# Designing a minibinder against a Longin domain protein

The target is the FUZ/MON1/HPS1 first Longin domain-containing protein from a Bacteroidota bacterium.

Target sequence: MIKILEDLWIMKDSLVVFKKVSNEKINDQLFGGFMSAIESISRTLDKSGISNLQIGDKKFYFIKRENFMFIGNSIKIVKEKDILQELNLIANKFFSLYPIEKFENWNGDISLLTDFENYIKETLDPSFGKLKSSIW

Starting binder: SDELRRELLRLLRKIKREFERLLRQVENSPDANSPENRRIIRILKEMIRAVEEAMAELENDDTDPEAVIQELLDRLGAIFFQENANQ

Modelled complex:
Amino acid sequence: MIKILEDLWIMKDSLVVFKKVSNEKINDQLFGGFMSAIESISRTLDKSGISNLQIGDKKFYFIKRENFMFIGNSIKIVKEKDILQELNLIANKFFSLYPIEKFENWNGDISLLTDFENYIKETLDPSFGKLKSSIW
Amino acid sequence: SDELRRELLRLLRKIKREFERLLRQVENSPDANSPENRRIIRILKEMIRAVEEAMAELENDDTDPEAVIQELLDRLGAIFFQENANQ
């Protein structure tokens, strides 16, 4: 079994609306502000777009769809192509469960997104090998 | 060049304002003095200082904008993840 993702965040604008992470002590608002700033800086430097960033010993990958950002990190041996494909699959499933029209008058209530954790756990759980490891 | 430098300065000014807004939100909360919020306040203050110093370097025409920004990204990462190294 090959691990694809260690952690996953989904953000709308700068608000973390879903996370499945090993480090629960990271503050969501701080993370949202930090990652939005990093992505904006990276995009200004490389107008073709940047899909990853190395920070310390961790590498973060992200895609942007509809005003959402899907962010993951991985173990070092996983190829970027595989990680970006996994993030795109997650994004596809996310919008199949929560069509973009659902967010047109959305008040920010993330409790409407609770079913997504079950999907991640049951369908994409091999992608979260670190999460399985941290259970034991 | 000068266009990239101006673009980056505008962007960094916006980022600084966002970090300052978050800082004020935490400082004005009822729990501002909790250990967790004191840590968040420290991290935000350090990130704001890092952005301010990068802006000052960008205003110097002798600096390389890409090098200044790469150093800023490294500092922001060190501040954010080193302070969360416990998990």

Every verdict on binding here is computed from a predicted structure, and none is measured.

## 1. F80Y and F81H

Do F80Y and F81H, together in the binder's third helix, favour or disfavour binding?

Result: They strongly disfavour predicted binding, so the starting design remains the incumbent.

Binder F80 rests against target I26, L30, F31 and F34, and binder F81 against target F34, I55 and F60. The variant cannot be placed confidently. More polar rings plausibly suit this oily surface poorly, though neither mutation can be blamed alone.

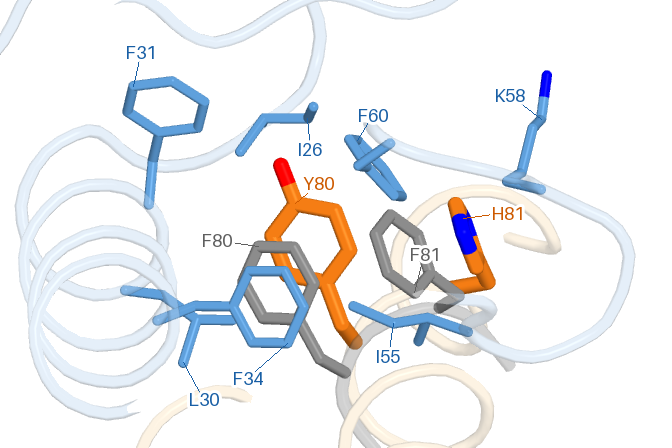
F80Y and F81H near target I26, L30, F31, F34, I55 and F60, with old side chains gray, new ones orange and target residues blue. Here and below, any dashes link polar atoms that lie close in one sampled model; the description keeps to bonds found in a majority of the models.

## 2. F80W

True or false: the F80W variant and the incumbent bind about equally?

Result: False; the variant is predicted to bind far worse and is dropped.

Tryptophan keeps an aromatic surface, yet no reliable complex emerges. Its double ring may be too large for the space beside target L30, F31 and F34.

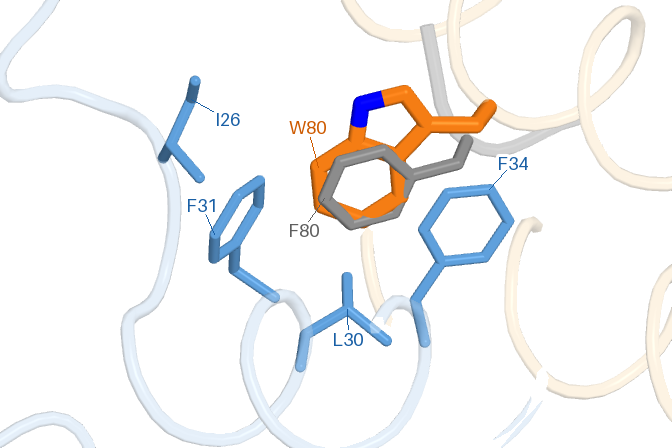
F80W beside target I26, L30, F31 and F34.

## 3. Q87D

Is Q87D, at the binder's tail, a gain or a loss?

Result: Seemingly neither; predicted binding is about the same, and the incumbent stays.

Neither glutamine nor aspartate holds a steady contact with the target, so the added charge probably has little to act on.

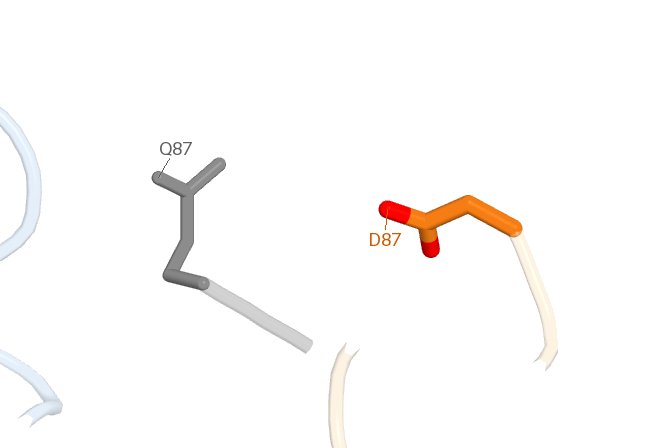
Q87D, with the old binder laid onto the new pose and no target residue close enough to draw.

## 4. F19Y

Does F19Y, in the binder's first helix, help or hinder binding?

Result: It hinders predicted binding and is set aside.

Binder F19 only grazes target G33, F34 and A37, yet tyrosine leaves the docking uncertain. Its hydroxyl may be costly to bury in these nonpolar surroundings.

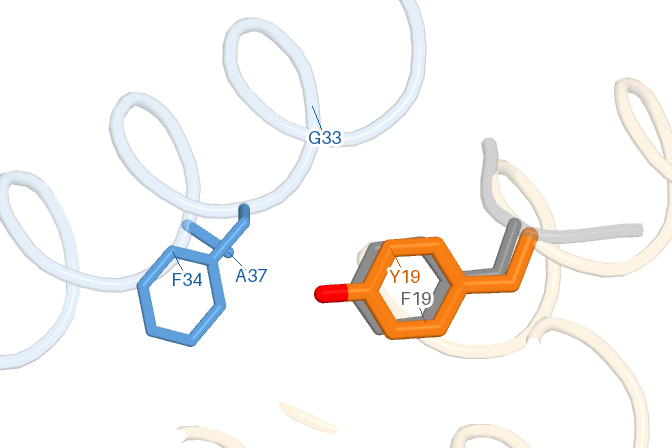
F19Y near target G33, F34 and A37.

## 5. F19L and F81P

Suppose we claim that F19L with F81P leaves binding about unchanged. True or false?

Result: False; modelled binding is far worse, and neither is kept.

No dependable placement is found. Proline can disrupt the third helix and removes the ring facing target F34, I55 and F60, while leucine removes a ring from the first helix. Either could be responsible.

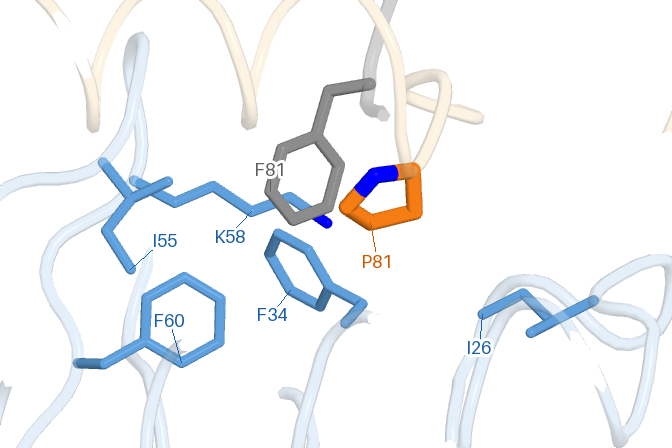
F81P near target F34, I55 and F60.

## 6. L8E

Would you call L8E, in the first helix, a gain or a loss?

Result: A wash in the prediction, so leucine stays.

Binder L8 touches target T44 and L45. Glutamate keeps only T44, while binder E66 picks up target L45. That exchange may explain why a charge is tolerated here.

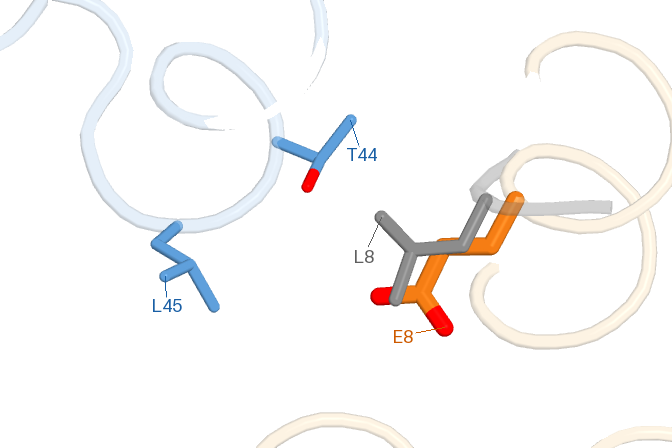
L8E beside target T44 and L45.

## 7. L11F

Does L11F, one turn along that helix, favour or disfavour binding?

Result: It heavily disfavours computed binding and is discarded.

Binder L11 lies against target S40 and I41. With phenylalanine the binder finds no convincing position, perhaps because the bulky ring holds the helices apart.

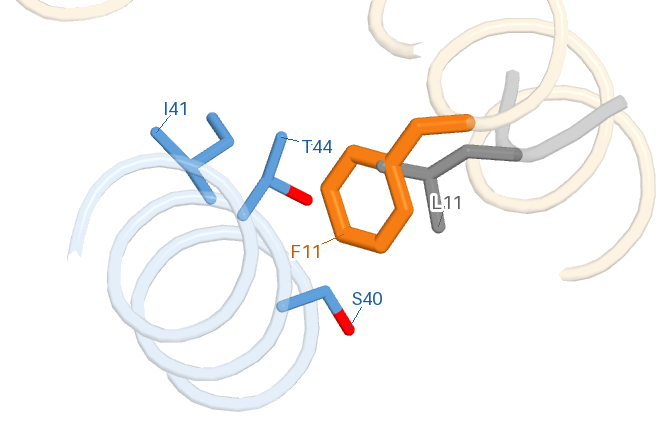
L11F near target S40, I41 and T44.

## 8. L11V

Is it true that the L11V variant binds about as well as the incumbent?

Result: No, it is predicted to bind better, and it becomes the incumbent.

Valine keeps the contact with target S40 and gives up I41. That loss does not itself explain a gain, but a shorter side chain may let the helix settle more comfortably.

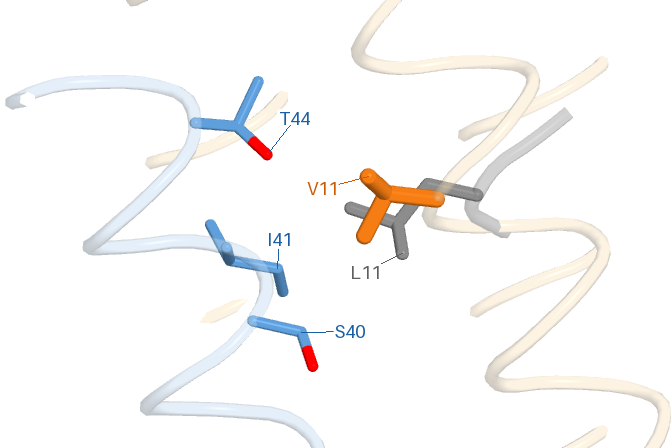
L11V near target S40, I41 and T44.

## 9. L4V and V11L

Are L4V and V11L, both in the first helix, a gain or a loss together?

Result: A large predicted loss; the incumbent keeps L4 and V11.

Binder position 4 loses its faint touch on target T44, while the restored L11 meets target S40 and T44. Round 8 suggests that this leucine contributes to the loss, but the pair does not reveal each mutation's share.

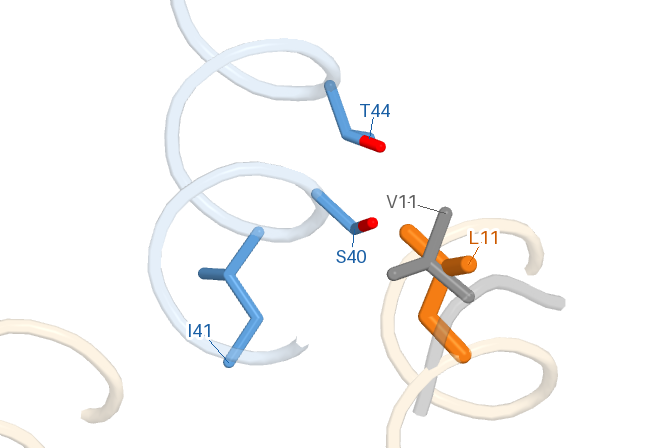
V11L near target S40, I41 and T44.

## 10. E7Y

Does E7Y, also in the first helix, help or hinder binding?

Result: It greatly hinders modelled binding, so glutamate stays.

Both side chains lean on target T44, leaving the drop unexplained by contacts. Losing the negative charge or adding a bulky ring might matter.

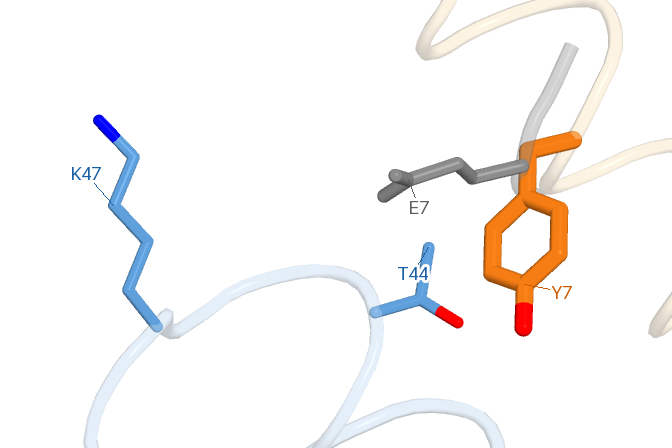
E7Y near target T44 and K47.

## 11. I43W

True or false: I43W, in the second helix, makes little difference to binding?

Result: False; expected binding is worse, and the incumbent stands.

Tryptophan touches target L30 as isoleucine does, but binder F19 loses its contact with target A37. The larger residue may nudge the binder out of position.

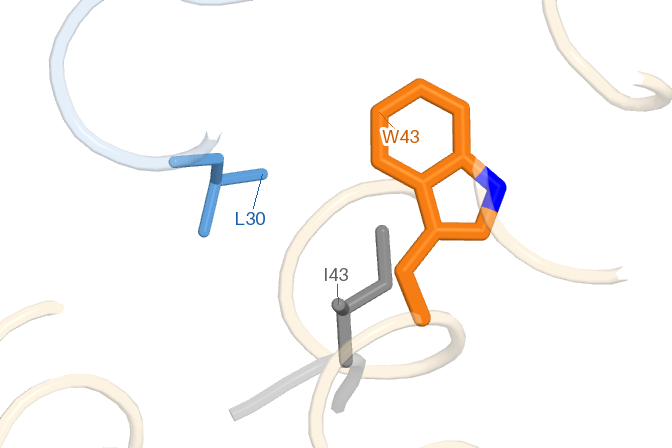
I43W beside target L30.

## 12. F19V

Would you expect a gain or a loss from F19V?

Result: A large loss in the prediction, so F19 remains.

In the incumbent, this ring sits against target A37; with valine, the complex is uncertain. Alongside the tyrosine and leucine variants, this suggests that the position needs both reach and a nonpolar tip.

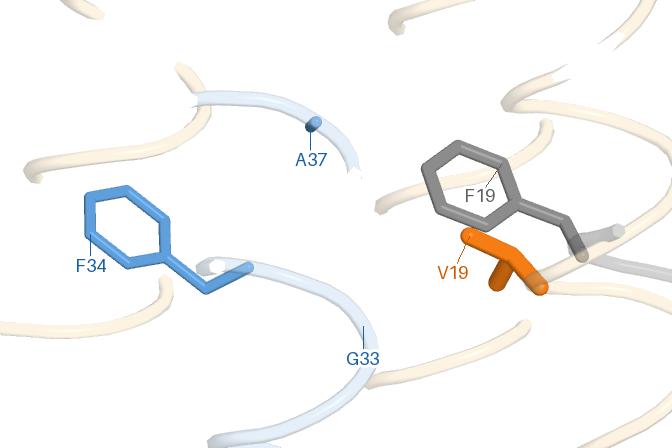
F19V near target G33, F34 and A37.

## 13. F80H

Does F80H, in the third helix, favour or disfavour binding?

Result: It disfavours predicted binding and is not kept.

Histidine retains target L30, F31 and F34 but loses I26. Being smaller and more polar, it probably covers this hydrophobic patch less well. Phenylalanine seems the closest match among the rings tried.

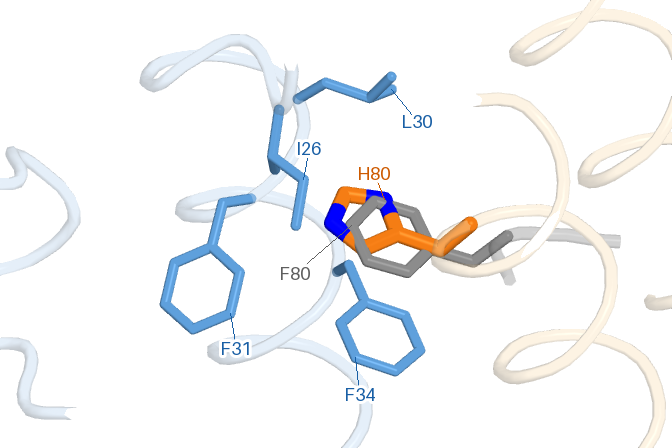
F80H beside target I26, L30, F31 and F34.

## 14. L4V

Is it true that L4V alone leaves binding about equal to the incumbent's?

Result: No, computed binding is worse, and leucine is retained.

Only a glancing contact with target T44 disappears, so valine's weaker preference for helices may also matter. The milder loss than in round 9 suggests that both mutations hurt there.

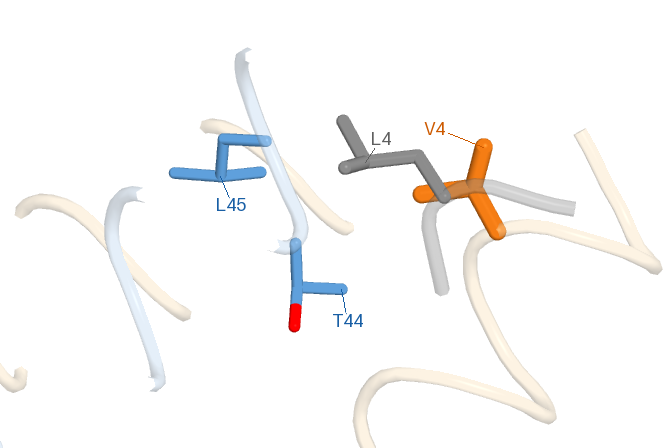
L4V near target T44 and L45.

## 15. I15V and F81Y

What of I15V in the first helix with F81Y in the third: gain or loss?

Result: A predicted gain, and both enter the incumbent.

Binder V15 keeps the contacts with target A37 and I41. Binder Y81 leaves target F34 and F60, keeps I55 and reaches G56 in a loop, where a hydroxyl may be easier to accommodate. Binder V11 now meets target I41, and binder N84 meets target I26. The binder may be settling differently, but neither mutation can take sole credit.

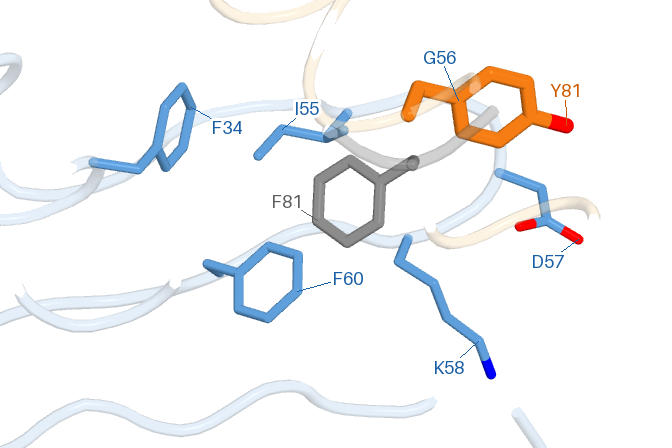
F81Y near target F34, I55, G56, D57 and F60.

## 16. N84Y

Does N84Y, in the third helix, favour or disfavour binding?

Result: It favours predicted binding and is carried forward.

Tyrosine keeps target I26 and extends to the strand residues K58 and F60. A broad ring plausibly suits the lysine's hydrocarbon stem and the nearby aromatic surface. Binder Y81 gains a hydrogen bond to target D57 and binder E83 touches target L30, although binder L8 loses target L45.

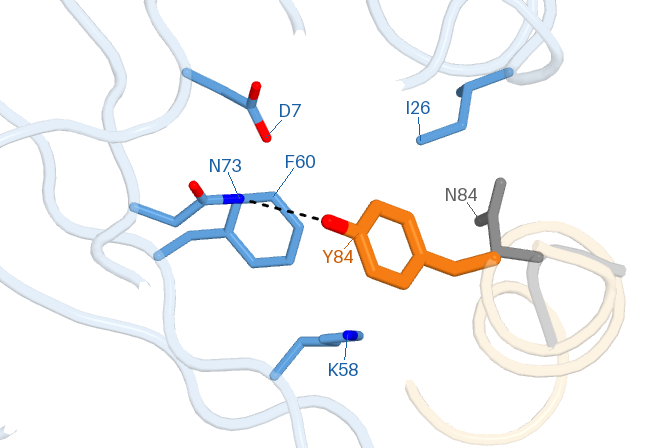
N84Y near target I26, K58, F60 and N73.

## What this target wants

The best design carries L11V, I15V, F81Y and N84Y. Its modelled interface is confident, and it is predicted to bind far better than the start.

Final binder: SDELRRELLRVLRKVKREFERLLRQVENSPDANSPENRRIIRILKEMIRAVEEAMAELENDDTDPEAVIQELLDRLGAIFYQEYANQ

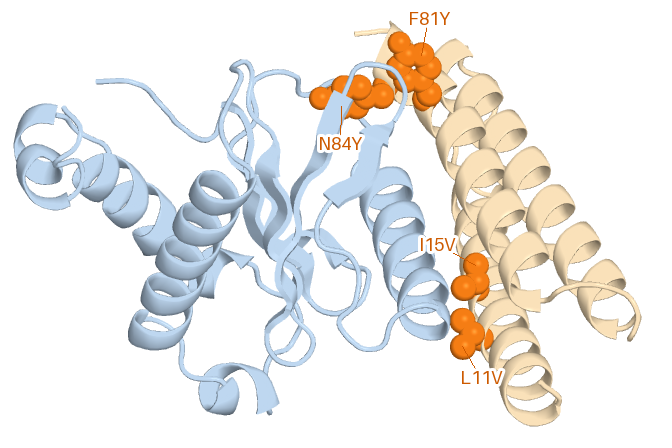
The final complex, with the target pale blue, the binder pale orange and side chains that differ from the start as orange spheres.

The predictions favour aromatic residues on the binder's third helix: F80 against target L30, F31, F34 and I55; Y81 beside target I55, G56 and D57; and Y84 across target I26, K58 and F60.

On the first helix, they favour compact valines at 11 and 15 around target I41, and F19 against target A37. V15 and Y81 are supported only as a pair. Further nonpolar contact comes from binder I43, L44 and M47 on target L30, and from binder L73 and L76 on target I38.

The predictions argue against extra bulk at binder positions 11 and 43, larger or more polar rings at 80, and the replacements tried for L4, E7 and F19. Acidic residues at binder positions 8 and 87 appear tolerated but bring no predicted gain.